Mutations in a minibinder against a Flavonifractor plautii NYN domain-containing protein

The target is the NYN domain-containing protein from Flavonifractor plautii.

Target sequence: MAKVYIIWDNSNIHYGGLNQVFPIKEPGQQKELYRTHFLNLLNLVAGNREIGQVYFVGSTPPETDSIWAYLRSVGIDPETIPRSTTGGENNTTDYLLQNHLLRLGYLPEKGTIALLSGDGAGIYRNEGFFADLKKLHNVGWNIEVYAWDETCHRGMKEFAEQNWNFTNLTDSYYHITFLQGVRAAI

Starting binder sequence: MRERFTASELFYLLLAITRRNIDDDDEAERGIARVRRAVRENDLDPASARALRRLAREFGEAIARRRR

Computed backbone of the complex, before any changes:
Amino acid sequence: MAKVYIIWDNSNIHYGGLNQVFPIKEPGQQKELYRTHFLNLLNLVAGNREIGQVYFVGSTPPETDSIWAYLRSVGIDPETIPRSTTGGENNTTDYLLQNHLLRLGYLPEKGTIALLSGDGAGIYRNEGFFADLKKLHNVGWNIEVYAWDETCHRGMKEFAEQNWNFTNLTDSYYHITFLQGVRAAI
Amino acid sequence: MRERFTASELFYLLLAITRRNIDDDDEAERGIARVRRAVRENDLDPASARALRRLAREFGEAIARRRR
């Protein structure tokens, strides 16, 4: 089976869910209890496919989260890529992310790149990164985008629906989130 | 004469080389070797140097596998 390589924009997914989806799905509940269920989200994205690598961009799951032990148990040492907070004169972290993406194009076996982001300004507006995704698709890579419909950039969603694959995470809201001490992931 | 680069410039150089040469393994390898040399010859912060060395190694390994 083809491997899946996951680029996980955690701040985008976590705060998009917390700020735009949680108030609609669980009105009246305490915002402080909201948690991303990282392992369920990982399994939703990977399905039955072998994971080739996970790249956490910017913020990461808490170090105590079970996702870390799980990834290591299947032979994956995930990579953490700092997100540029300044967008400043160096752009080092943006270039680092782009280098990791482009390296996938050098692998002998094509697979799937799963992008977990609703278009943080750095992904969709980063014309180099978006162009590199298109280049990888043109050489035989599958591209999948996973995001909240409520927060996903409309142009990115439309492009992914037409050219790649788009999955609305909102349909799995109760499976990939929980409220600590109040509601378990279903 | 040694080339002088910041960490950001070396990340961009690696990106430009590998992007330009995705269909040309020989040029990609030459460019990656240039980046490896530049990492050795510049006084980079340790985290950037480690990341660049790792990326260069991973690109090189991927190219080697494709040639088999």

Every structure and outcome here reflects a computational prediction of the interface, not a laboratory measurement.

Thr18Ile, in the binder's first helix, is likely detrimental to binding relative to the starting design. Thr18 rests against target Tyr106 and hydrogen-bonds to it through the backbone. The mutant cannot be placed reliably on the target, so its contacts offer no explanation. The starting design is kept.

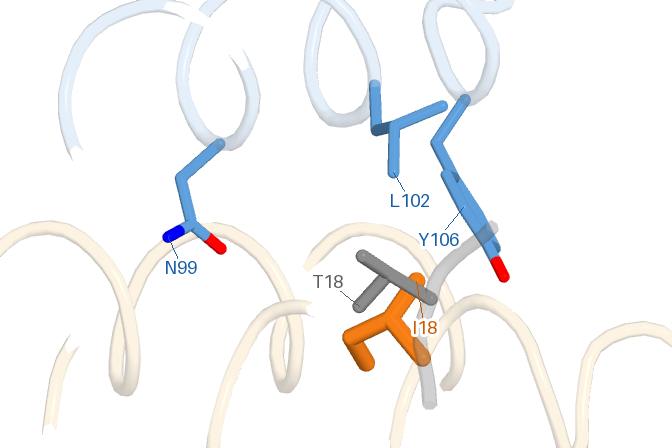
Thr18Ile, with the old side chain in gray, the new one in orange, and target Asn99, Leu102 and Tyr106 in blue. In every panel, a dashed line is a polar contact in that particular model; the text follows the consensus of the predictions, so the two can differ.

Arg66Met, near the end of the binder's third helix, is a large predicted loss for binding. Arg66 lies against target Tyr106 and Pro108, whereas the mutant has no dependable bound structure. Methionine is also long and flexible, which suggests that arginine's charged tip matters even without a salt bridge to the target.

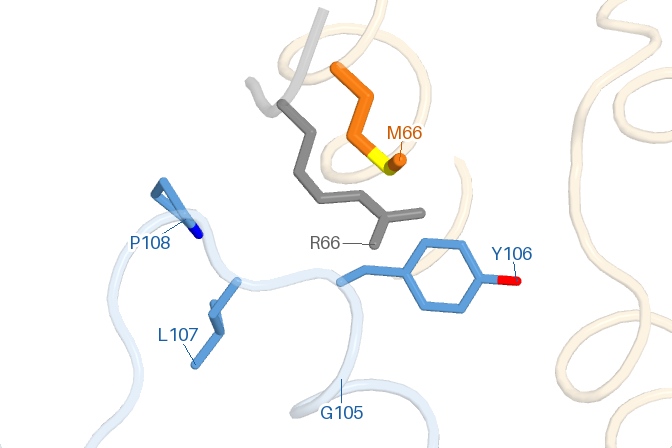
Arg66Met beside target Gly105, Tyr106, Leu107 and Pro108.

The mutant Ile63Val is classed by the prediction as strongly affinity-reducing. Ile63, in the binder's third helix, also touches target Tyr106. Valine is one carbon shorter and may support that ring less well, though the mutant's placement is too uncertain to confirm this.

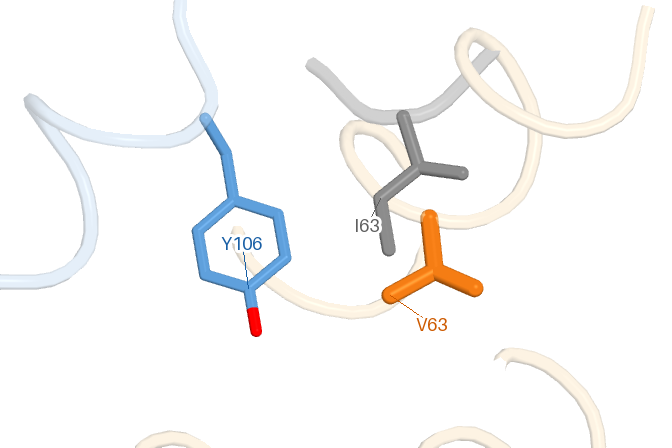
Ile63Val beside target Tyr106.

Ile17Val is likely neutral for binding relative to the best design so far. Ile17, in the binder's first helix, only grazes target Tyr106, and valine makes no lasting contact. Binder Ala62 also loses touch with target Leu107. Neither contact seems to contribute much, and the mutation is not carried forward.

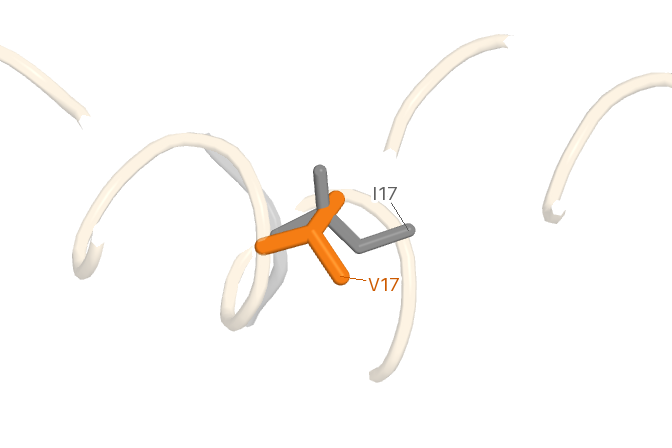
Ile17Val, with no target residue near enough to be drawn.

Phe59Tyr is a large predicted gain for binding. Phe59, in the binder's third helix, sits against target Leu102, Arg103 and Tyr106. Tyrosine keeps the Arg103 and Tyr106 contacts and trades Leu102 for Asn99, hydrogen-bonding to both its side chain and its backbone. Elsewhere, binder Leu55 gains contact with target Leu96, while binder Arg66 loses target Pro108. The added hydroxyl probably anchors the ring to the target helix while preserving its aromatic packing. This mutant becomes the best design so far.

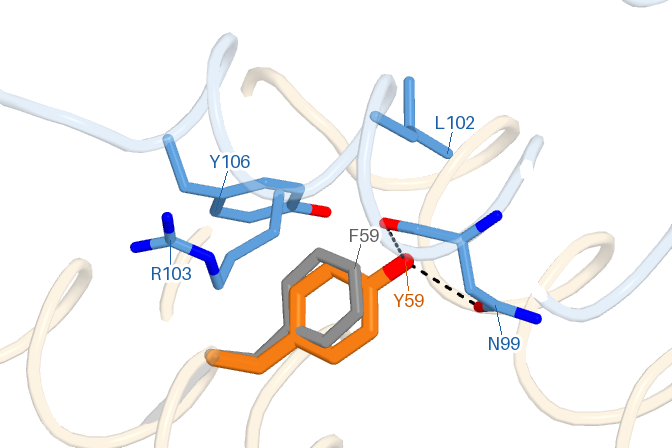
Phe59Tyr among target Asn99, Leu102, Arg103 and Tyr106.

The mutant Ser48Trp is predicted to be affinity-enhancing. Ser48, in the binder's third helix, has no consistent contact with the target, while tryptophan reaches target Thr92. The large indole ring plausibly covers surface that serine is too short to reach. The best design so far now carries Ser48Trp + Phe59Tyr.

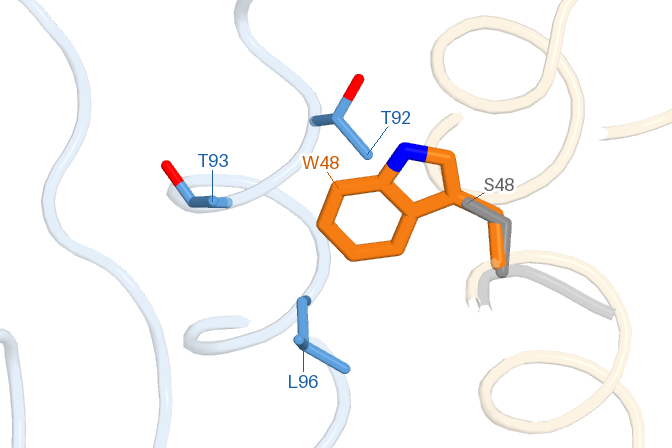
Ser48Trp near target Thr92, Thr93 and Leu96.

Arg66Asp is likely very detrimental to binding relative to the best design so far. In that design binder Arg66 again touches both target Tyr106 and Pro108, but with aspartate no convincing complex emerges. Aspartate shortens the side chain and reverses its charge. Taken with the methionine result, this suggests that the position benefits from a long, positively charged residue.

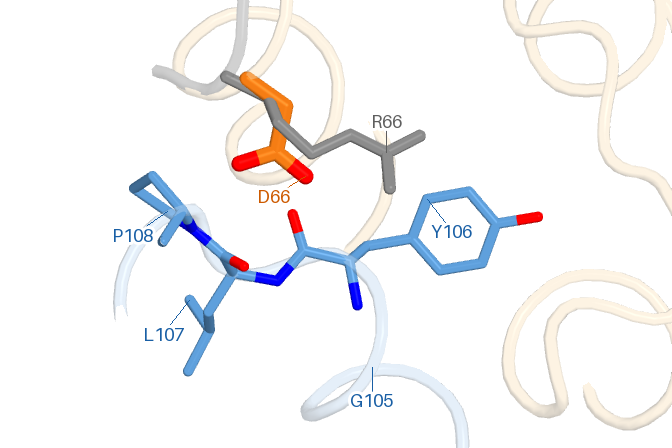
Arg66Asp laid onto the earlier design's pose, beside target Tyr106, Leu107 and Pro108.

Phe11Gln is a large computed loss for binding. Phe11, in the binder's first helix, nestles against target Thr92, Tyr95 and Leu96. Glutamine keeps the backbone hydrogen bond to target Asn99, still touches Tyr95 and Leu96, and adds hydrogen bonds to the backbone of Thr92 and Leu96. However, it no longer packs against Thr92, and binder Leu55 loses target Leu96. The new polar bonds apparently cannot replace an aromatic ring on this largely nonpolar patch.

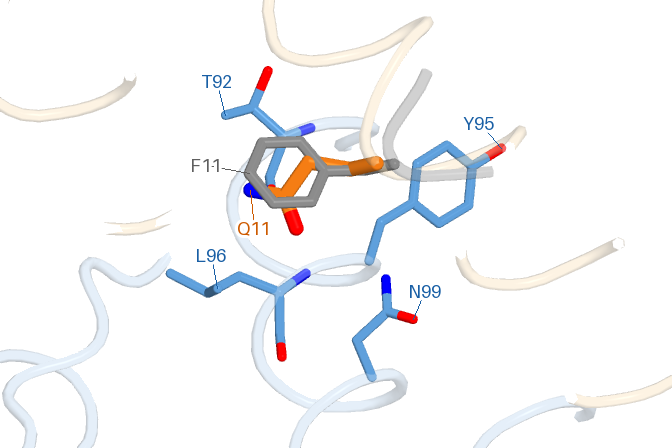
Phe11Gln among target Thr92, Tyr95, Leu96 and Asn99.

The mutant Ser8Ala is modelled as affinity-neutral. Serine and alanine both touch target Thr92 from the binder's first helix, so the hydroxyl appears dispensable. The contact between binder Ala62 and target Leu107 disappears at no evident cost. Ser8 is retained.

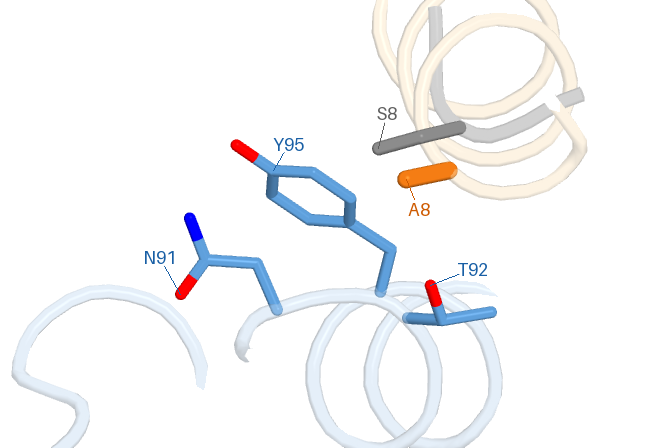
Ser8Ala near target Asn91, Thr92 and Tyr95.

Leu55Glu is expected to be highly detrimental to binding compared with the best design so far. Leu55, in the binder's third helix, fits against target Leu96, Asn99 and His100. Glutamate keeps these neighbours and adds a hydrogen bond to His100 and a salt bridge with target Arg103, but it also brings negative charge close to target Glu79. Binder Tyr59 loses its hydrogen bond to the Asn99 side chain, binder Ile22 loses its backbone bond to target Tyr106, and binder Ala62 leaves target Leu107. Repulsion and the cost of burying a carboxylate probably outweigh the new bonds.

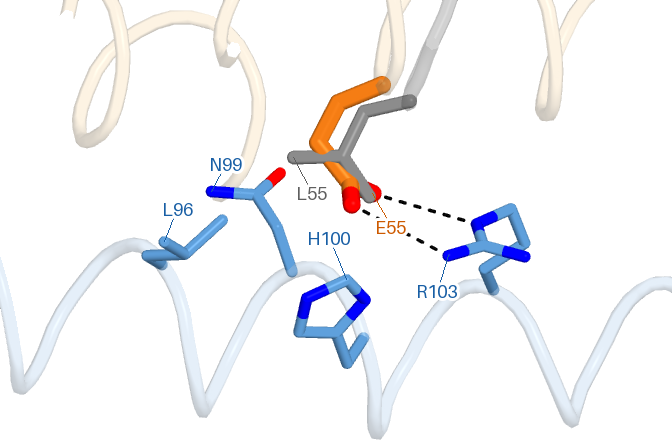
Leu55Glu among target Leu96, Asn99, His100 and Arg103.

Ile22Thr is a large predicted loss for binding. Ile22, in the loop after the binder's first helix, leans on target Gly105 and Tyr106 and makes a backbone hydrogen bond to the latter. The smaller, more polar threonine holds no stable contact. Tyr106 also loses its hydrogen bond with binder Thr18 and its contact with binder Ala28, and binder Ala62 parts from target Leu107. Isoleucine's nonpolar bulk may keep this end of the binder seated.

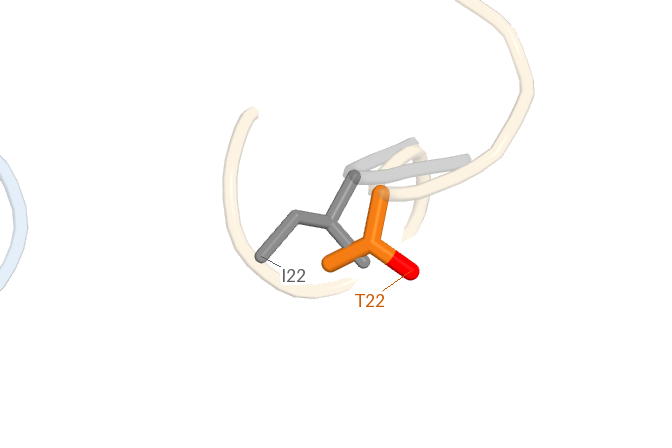
Ile22Thr, with the old binder laid onto the new pose and no target residue near enough to be drawn.

The mutant Leu14Asp is computed to be strongly affinity-reducing. Leu14, in the binder's first helix, presses against target Asn99, and the mutant yields no trustworthy bound arrangement. Aspartate is costly to shield from water and is a poor helix former, and either property could be responsible.

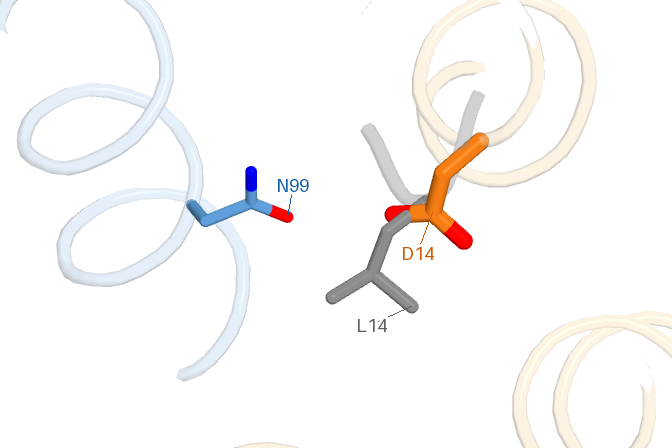
Leu14Asp laid onto the earlier design's pose, beside target Asn99.

Tyr59Arg is likely very detrimental to binding relative to the best design so far. Binder Tyr59 hydrogen-bonds to target Asn99 and lies against Arg103 and Tyr106, while the mutant's position on the target is uncertain. Arginine can donate hydrogen bonds, but it lacks the rigid ring and would presumably put positive charge next to target Arg103.

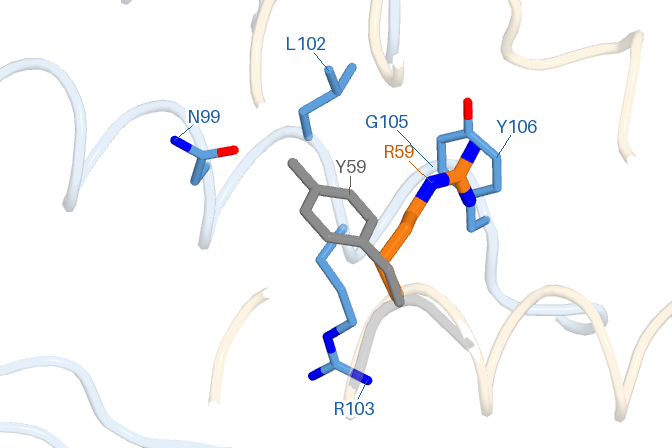
Tyr59Arg laid onto the earlier design's pose, among target Asn99, Leu102, Arg103 and Tyr106.

Tyr59Glu is a large modelled loss for binding. Glutamate could in principle pair with target Arg103, yet no reliable complex is predicted. Since both charges fare badly and phenylalanine trails tyrosine, the site seems to favor an aromatic ring with a hydroxyl that reaches target Asn99.

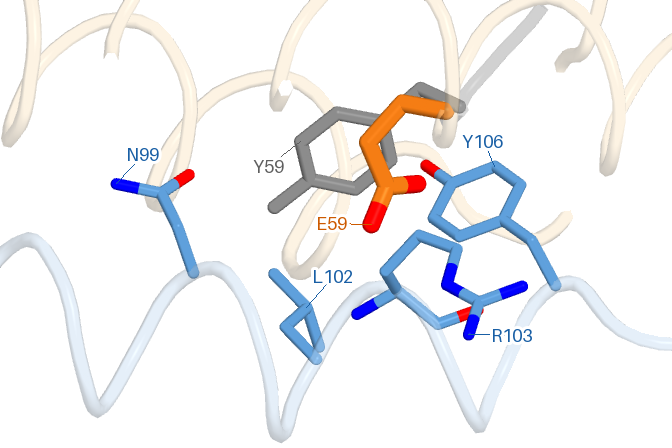
Tyr59Glu laid onto the earlier design's pose, among target Asn99, Leu102, Arg103 and Tyr106.

The mutant Arg19Glu is classed by the prediction as strongly affinity-reducing. Arg19, in the binder's first helix, touches target Leu102 and forms a salt bridge with Asp132, despite the nearby positive charge of target Lys135. Glutamate pairs with Lys135 instead and gives up the other contacts. Binder Tyr59 picks up Leu102, but binder Asn21 and Ile22 lose their backbone hydrogen bonds to target Tyr106, and binder Ala62 loses target Leu107. The new salt bridge appears to be a poor substitute for the one with Asp132.

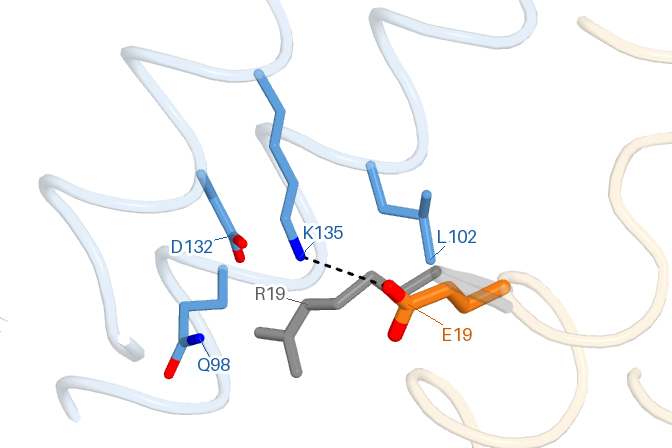
Arg19Glu near target Gln98, Leu102, Asp132 and Lys135.

Thr18Ile, now made on the Ser48Trp + Phe59Tyr background, is likely beneficial for binding relative to the best design so far. Isoleucine drops threonine's backbone hydrogen bond to target Tyr106, but stays against that ring and also reaches target Leu102. Tyr106 loses its backbone hydrogen bonds with binder Asn21 and Ile22 and its contact with binder Ala28, so the added nonpolar packing seems to more than compensate. The same mutation fares worse in the starting design. The two intervening mutations may steady the complex enough to accommodate it, though the contacts do not settle this. Thr18Ile is kept.

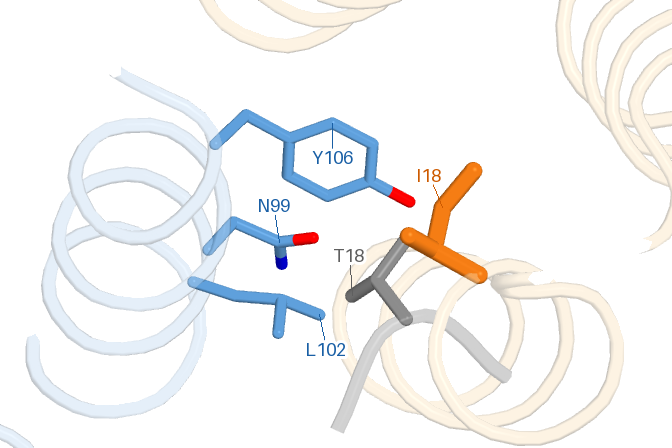
Thr18Ile beside target Asn99, Leu102 and Tyr106.

The best design overall is Thr18Ile + Ser48Trp + Phe59Tyr. It is predicted to bind far better than the starting design, and its interface is modelled with confidence.

Final binder sequence: MRERFTASELFYLLLAIIRRNIDDDDEAERGIARVRRAVRENDLDPAWARALRRLAREYGEAIARRRR

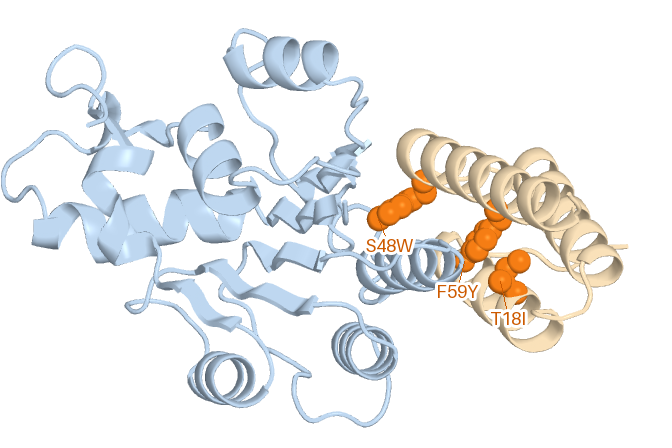
The whole final complex, with the target in pale blue, the binder in pale orange and the side chains that differ from the start as orange spheres.

For this target, the predictions favor a binder that lays aromatic and aliphatic side chains along the target helix from Thr92 to Tyr106. On the binder, they favor an aromatic ring at position 11, leucine at 14 and 55, isoleucine at 22, and tyrosine at 59 to hydrogen-bond with target Asn99. Tryptophan at binder position 48 extends the interface, touching target Pro82, Arg83, Thr92 and Leu96 in the final design. Isoleucine at 18 is favored with Trp48 and Tyr59 present, and isoleucine is preferred to valine at 63, at least in the starting design. Arginine is favored at binder position 19, opposite target Asp132, and at 66, against target Tyr106, while binder positions 8 and 17 tolerate the small changes tried.

The predictions disfavor polar or charged replacements at binder positions 11, 14, 22, 55 and 59, and the replacement of Arg19 or Arg66. New hydrogen bonds or salt bridges do not appear to repay the loss of a well-seated nonpolar side chain, and the one polar addition that is favored, the Tyr59 hydroxyl, leaves the ring in place.